Client: Which surface of the target does this minibinder cover? The target is sarcolemmal membrane-associated protein from Gastropoda, possibly a single domain of it.

Target: MVEGEDKIRSTMSALAILSCRPNSHPFQERHISLHEAVKIGRSVARARPSISNGIFDCKVLSRHHAMLWYEAGKFYLQDTKSSNGTFVNNQRLCKGGEESPAREIFSGDLIQFGVEVMENNRRGEKITHGCIIANITLYHQDGREAKPA

Starting binder, 67 residues: QPEVDFAAMSEAELRAYFRQRAEEYGLTFNDLSVLPEYKMVSVNGELMGYFDFLEELEELAEAQANQ

In silico complex, binder last:
């Protein structure tokens, strides 16, 4: 529907804040505008982490890990064929390598991208790779927090 | 092109598959291992998912074709 530009300019974008949990691979707190769908993924040369995006320097994340968006007054998270999963409140959204259905999420949810991975390096030393674990805070376009019913 | 069913493959089959795919692009890895429970490979000390590895190989091939 076509509204005047003033109405568009006066409408705040829906907002997602990802706050780093103590047991997470470290990341700077994210403040992500959901004016469009946002990709969650591992950093590459052409996609670098920033305070305003869902890109992380985290080896256990897939390049195309998940998608986060706002639609019709609701917030959704979807696993987009990640190797080792996306979790909402400790519930895995789908098997690795599969795309999940869209999952409605709420402010205060615990979000996890990936799992902790342990491997041995070439010298036989055990290496542990942390995953992304965040609390998410979600605000509607009017600034109200998105609480479960 | 047929989709590969990684879940049906043994660890040895997976390692052979990824080694062969790399060799098709002229790449050989002395240090390639598979972590099937995570659907990831570790190549020369770099950990990445199955699809990320295949995508990286394809990107390298595309870059060479465009030179």
């Amino acid at each position: 529907m076509v509204e005047g530009e003033d109405k568009i300019r006066s409408t705040m974008s829906a907002l997602a804040i990802l706050s780093c949990r103590p047991n997470s691979h470290p990341f700077q707190e994210r403040h992500i505008s959901l004016h469009e769908a946002v990709k969650i993924g591992r950093s590459v040369a052409r996609a670098r982490p920033s305070i305003s995006n869902g890109i992380f320097d985290c080896k256990v994340l897939s390049r195309h890990h998940a998608m986060l968006w706002y639609e019709a007054g609701k917030f959704y998270l979807q696993d987009t064929k990640s190797s080792n999963g996306t979790f909402v409140n400790n519930q895995r959204l789908c098997k690795g390598g599969e795309e999940s259905p869209a999952r409605e999420i709420f402010s205060g949810d615990l979000i996890q991208f990936g799992v902790e991975v342990m491997e041995n390096n070439r010298r036989g030393e055990k290496i542990t790779h942390g995953c992304i674990i965040a609390n998410i805070t979600l605000y509607h376009q009017d600034g109200r927090e998105a609480k479960p019913a | 092109q047929p989709e590969v069913d990684f879940a049906a493959m043994s660890e040895a089959e997976l390692r052979a598959y990824f080694r062969q795919r790399a060799e098709e692009y002229g790449l050989t890895f002395n240090d390639l291992s598979v972590l099937p429970e995570y659907k990831m490979v570790s190549v020369n000390g770099e950990l990445m998912g199955y699809f990320d590895f295949l995508e990286e190989l394809e990107e390298l091939a595309e870059a060479q074709a465009n030179q």

Consultant: It covers several loops and adjoining strands. Binder Tyr38, Met40 and Leu47 lie over a largely nonpolar patch formed by target Val60, Val115, Val117 and His129, while acidic residues on the binder's second helix surround target Arg63. All structures and outcomes here come from computed predictions of the interface, not from measurements.

Client: What does the first step, F6Y+S42T, do?

Consultant: Predicted binding is improved, and this becomes the reference, the design that further swaps build on. Binder loop position 6 has no stable target contact either way. On the second strand, Thr42 hydrogen-bonds to target Glu119 as serine does. Binder Phe51 newly rests against target Lys81, but neither swap can be credited alone.

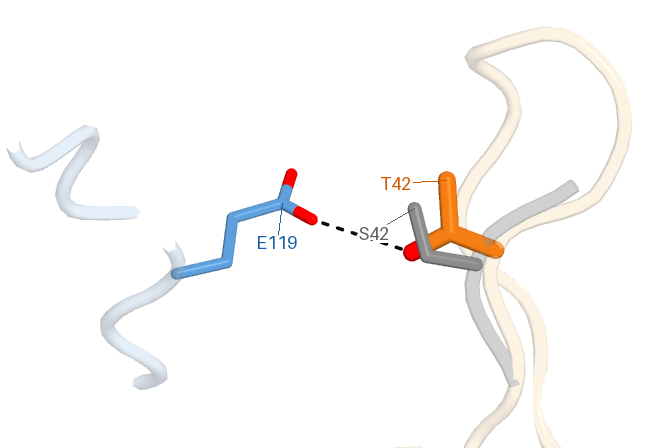
S42T beside target Glu119, with the old side chain gray, the new one orange and the target blue. The close-ups each come from a single predicted structure, whose polar contacts are dashed; the text counts only contacts that most of the models share.

Client: And K39R+E56A on top of that?

Consultant: Predicted affinity rises, so both join the reference. Like lysine, Arg39 on the binder's second strand lies against target Ser83 and Gly96, with a backbone hydrogen bond to Ser83. Ala56, on the second helix, gives up a salt bridge to target Arg63, suggesting that this bridge is dispensable.

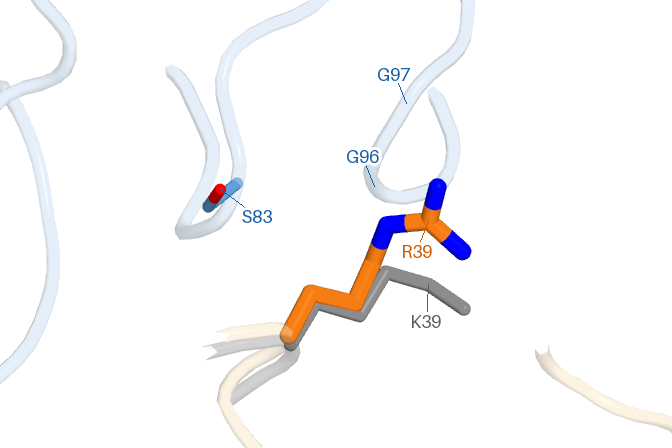
K39R with target Ser83, Gly96 and Gly97.

Client: What about A56W?

Consultant: It is expected to help, and Trp56 enters the reference. Both alanine and tryptophan only graze target Arg63, so the contacts do not explain the gain.

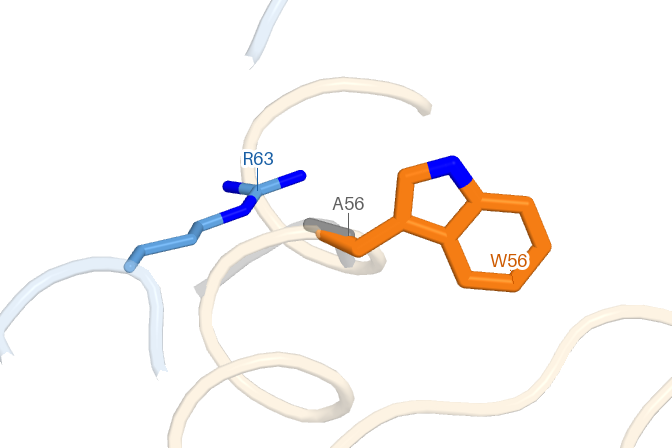
A56W with target Arg63.

Client: How does D31E+E55Y fare?

Consultant: Predicted binding is much weaker, and the reference stands. Binder loop residue 31 trades its salt bridge with target Arg122 for simple packing. On the second helix, Tyr55 leans on target Arg63 but loses glutamate's salt bridge to it and hydrogen bond to target His64. Packing seems a poor substitute for these polar links.

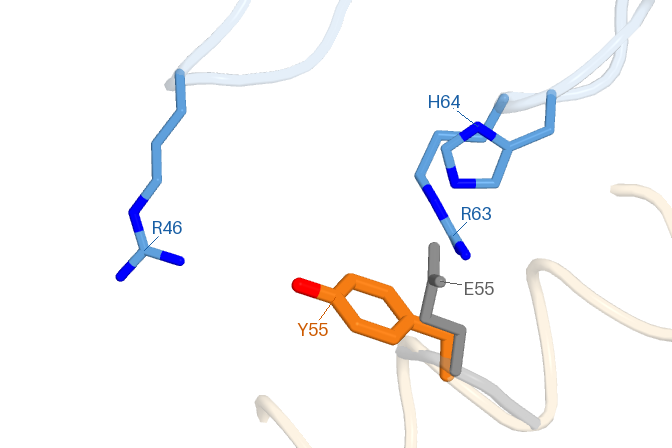
E55Y with target Arg46, Arg63 and His64.

Client: What happens with M40Y+L47A?

Consultant: Predicted affinity falls sharply, so neither is kept. In the reference, binder Met40 on the second strand touches target Val60, while Leu47 on the third meets target His129 and hydrogen-bonds through its backbone to target Arg42. The variant cannot be placed reliably. Tyrosine may crowd the patch, or alanine may leave a gap.

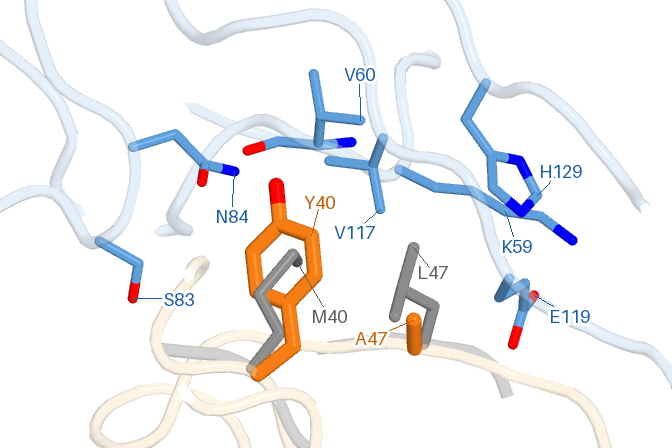
M40Y+L47A laid onto the earlier design's pose, with target residues including Val60, Val117 and His129.

Client: And R39G+W56D?

Consultant: The modelled interaction gets far weaker, and the pair is dropped. Binder Gly39 keeps the backbone bond to target Ser83 but has no side chain to lay against Ser83 and Gly96. Binder Asp56 gains a salt bridge to target Arg63 while binder Glu59 loses its own, so the added acid may merely compete for the same partner.

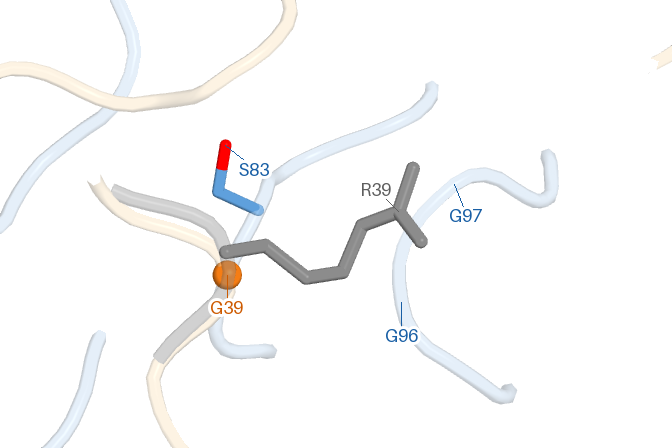
R39G with target Ser83, Gly96 and Gly97.

Client: What does L47E do alone?

Consultant: It is expected to hurt badly, so leucine stays. No dependable bound arrangement emerges. The spot beside target His129 probably suits a nonpolar side chain of leucine's size, whereas a carboxylate is costly to pull out of water.

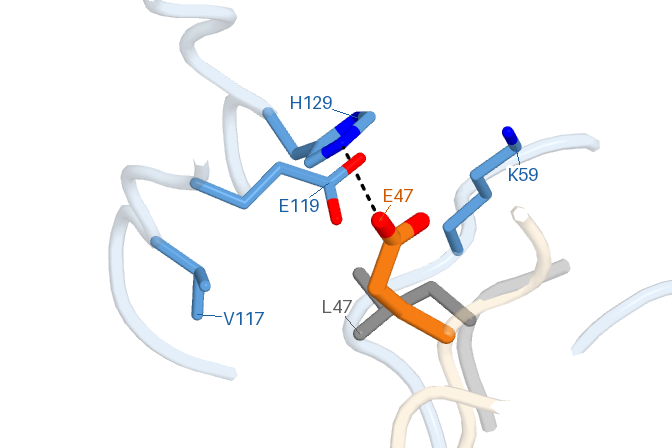
L47E with target Lys59, Val117, Glu119 and His129.

Client: How about F51Y+E55D?

Consultant: Predicted binding is greatly reduced, and the reference holds. On the binder's second helix, Tyr51 contacts target Lys81 and Gly97 just as phenylalanine does. Asp55 loses the salt bridge to target Arg63 and the hydrogen bond to target His64. It has glutamate's charge but is one carbon shorter, so reach may matter, although the tyrosine could also contribute.

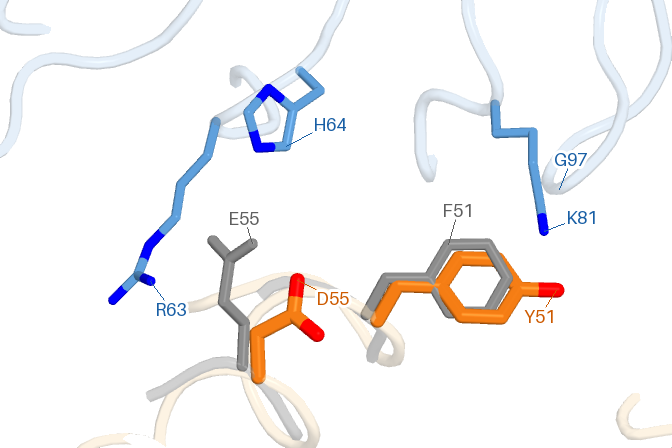
F51Y+E55D with target Arg63, His64, Lys81 and Gly97.

Client: What comes of F51L+D52W?

Consultant: Predicted affinity falls steeply, and both are discarded. In the reference, Asp52 on the binder's second helix nestles against target Ser62 and Arg63 and hydrogen-bonds to the Arg63 backbone. Tryptophan may be too bulky there, and Leu51 removes the ring lying against target Lys81. With the variant's placement uncertain, both explanations are inferences.

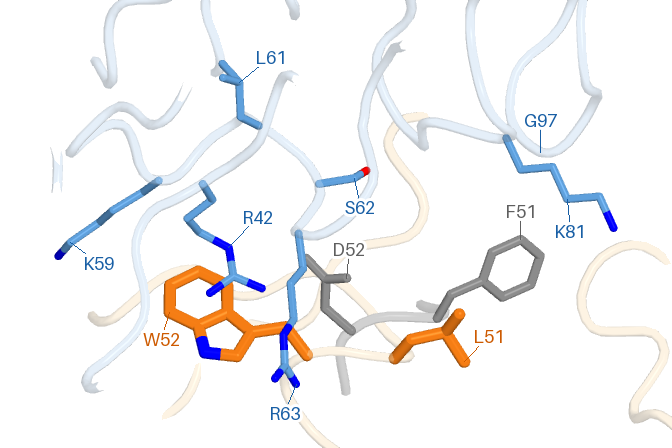
F51L+D52W with target residues including Ser62, Arg63, Lys81 and Gly97.

Client: And L35W+D52Q?

Consultant: Predicted binding is far weaker, so the step is not adopted. Binder Leu35, on the first strand, only brushes target Val117 and Glu119, and the variant has no trustworthy pose for comparison. The longer, neutral glutamine may fit poorly in Asp52's place, or the large tryptophan may interfere.

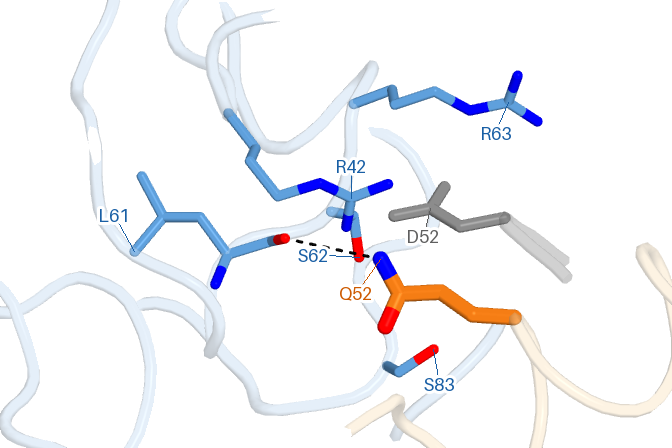
D52Q with target Arg42, Leu61, Ser62, Arg63 and Ser83.

Client: What about D52L+E55W?

Consultant: The pair is expected to hurt greatly and is set aside. How the variant sits is unclear, but it replaces two binder acids that engage target Arg63 and His64 with hydrophobic side chains, a likely mismatch for that polar loop.

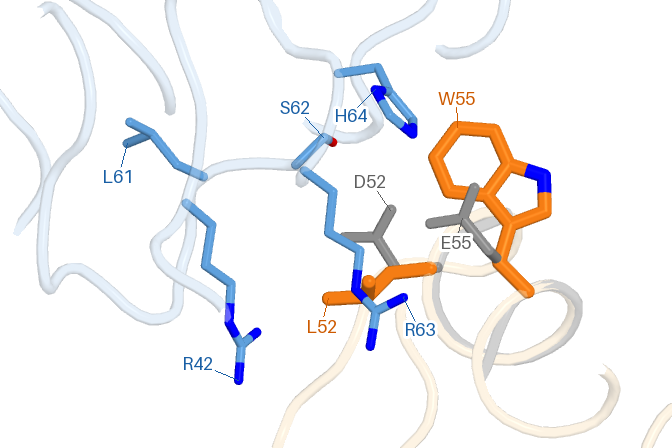
D52L+E55W laid onto the earlier design's pose, with target residues including Ser62, Arg63 and His64.

Client: How does D31S+N44Y compare?

Consultant: Predicted binding is reduced, leaving the reference as it is. Both sites are in binder loops. Ser31 loses the salt bridge to target Arg122, and Tyr44 loses asparagine's faint contact with it. Binder Thr42 regains a hydrogen bond to target Glu119, absent in the current reference, but that apparently does not compensate.

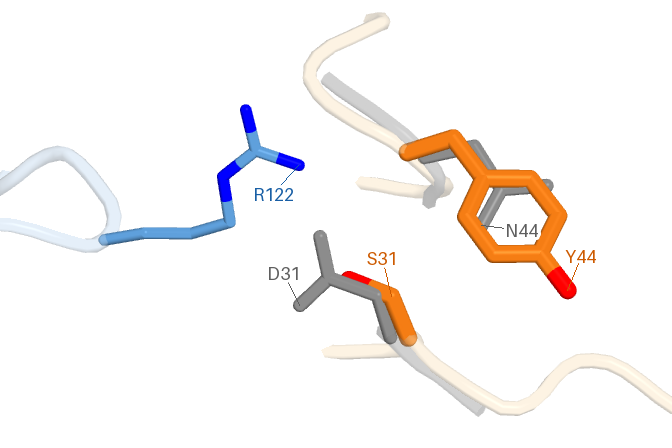
D31S+N44Y with target Arg122.

Client: What does L35Y+L47F give?

Consultant: A much weaker modelled interaction, so neither carries forward. Binder Tyr35 meets target Glu119 and hydrogen-bonds to the backbone of target Asn120. Phe47 keeps leucine's contacts and adds target Val117 and Glu119. However, binder Met40 comes off target Val60. The larger rings may gain local contacts at the expense of the overall fit.

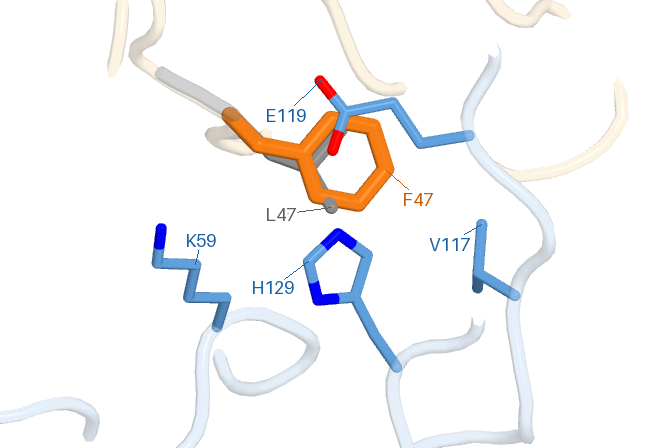
L47F with target Lys59, Val117, Glu119 and His129.

Client: And R39I?

Consultant: Predicted affinity falls a long way, and arginine stays. The variant has no convincing placement. Isoleucine branches close to the backbone and may be unable to lie along target Ser83 and Gly96 as the long, flexible lysine and arginine do.

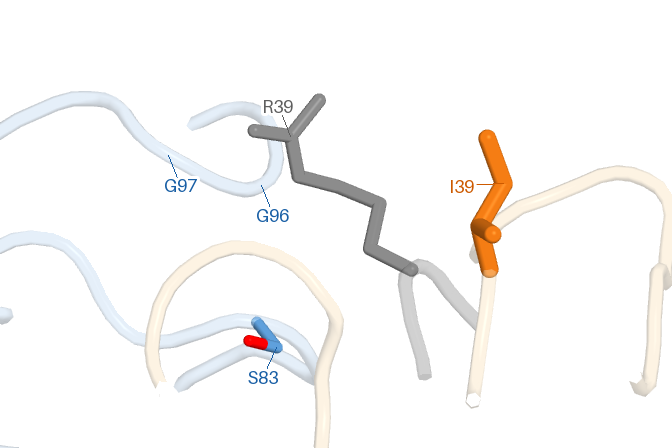
R39I with target Ser83, Gly96 and Gly97.

Client: What if it is combined, as R39I+T42V?

Consultant: Predicted binding is again far weaker than for the reference, which is retained. Binder Thr42 only skims target Glu119 there, and valine removes its hydroxyl. The pose remains unresolved, and since R39I alone causes a large predicted loss, this says little about valine.

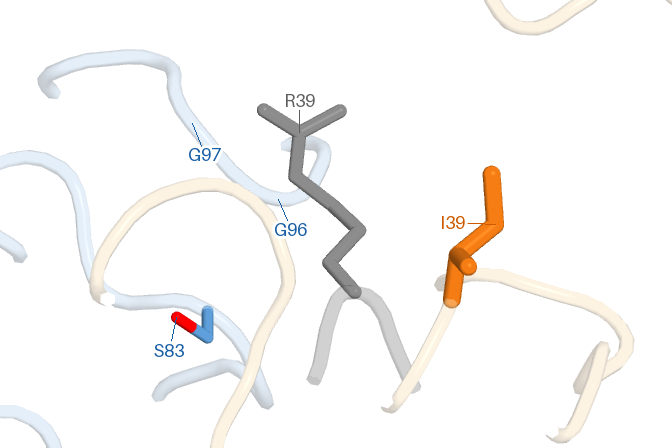
R39I from the paired swap, with target Ser83, Gly96 and Gly97.

Client: What does D31A do?

Consultant: The modelled interaction gets weaker, so aspartate remains. Binder Ala31 has no lasting target contact. Because this swap comes alone, it supports a real contribution from the salt bridge to target Arg122.

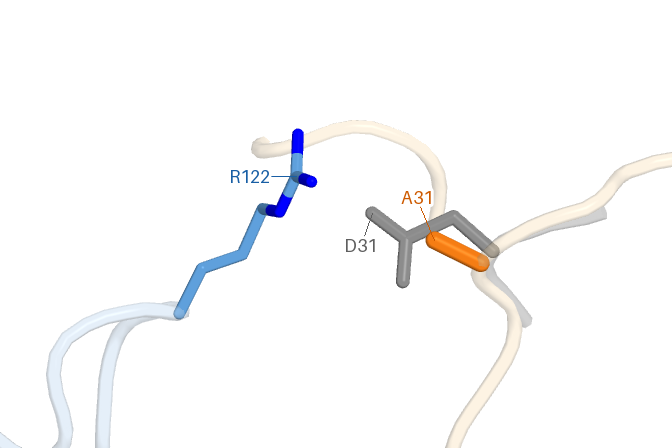
D31A with target Arg122.

Client: And N66Q?

Consultant: Predicted binding is essentially unchanged, and the reference keeps asparagine. This position, at the end of the binder's second helix, makes no consistent target contact with either side chain.

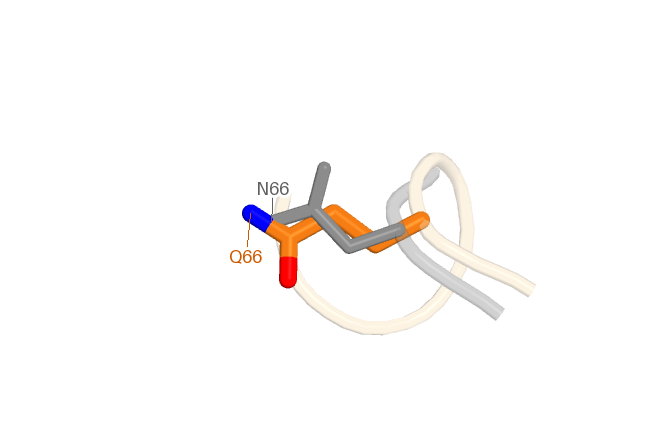
N66Q, with no target residue close enough to be drawn.

Client: Which design comes out best overall?

Consultant: The one carrying F6Y+K39R+S42T+E56W relative to the start. Its predicted binding is far stronger than the starting binder's, and its interface is modelled with confidence.

Final binder: QPEVDYAAMSEAELRAYFRQRAEEYGLTFNDLSVLPEYRMVTVNGELMGYFDFLEWLEELAEAQANQ

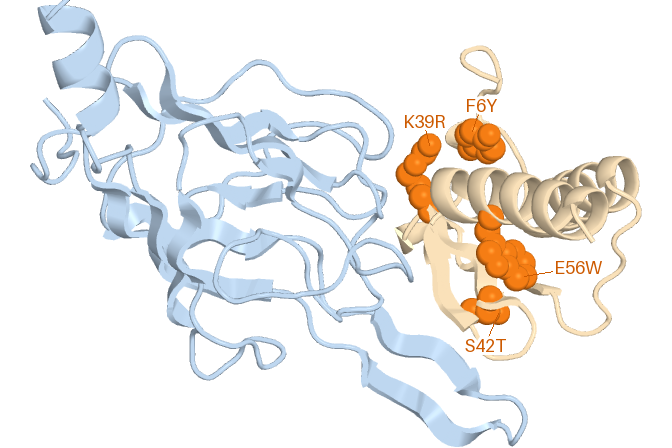
The whole final complex, with the target pale blue, the binder pale orange and the side chains that differ from the start as orange spheres.

Client: So what does this target want from a binder?

Consultant: The predictions favor well-placed acids facing its basic loops: binder Asp52 at the backbone of target Arg63, Glu55 reaching target Arg63 and His64, Glu59 pairing with that same arginine, and Asp31 at target Arg122. Binder position 56 needs no acid, and tryptophan is preferred to alanine there for unclear reasons.

They also favor a long, flexible side chain such as arginine at binder position 39, along target Ser83 and Gly96. Nonpolar packing completes the interface: binder Leu47 at target His129, Met40 at target Val60, Phe51 at target Lys81 and Gly97, and Tyr38 at target Val115 and Val117. Binder Tyr38 and Glu59 are never varied, so their roles rest on contacts alone.

The clearest things to avoid in the binder are isoleucine at 39, glutamate at 47 and alanine at 31. Paired swaps also argue, less directly, against enlarging Asp52, shortening or neutralizing Glu55, stripping the side chain from position 39, and adding aromatic bulk at 35, 40 or 47, even where it makes new contacts.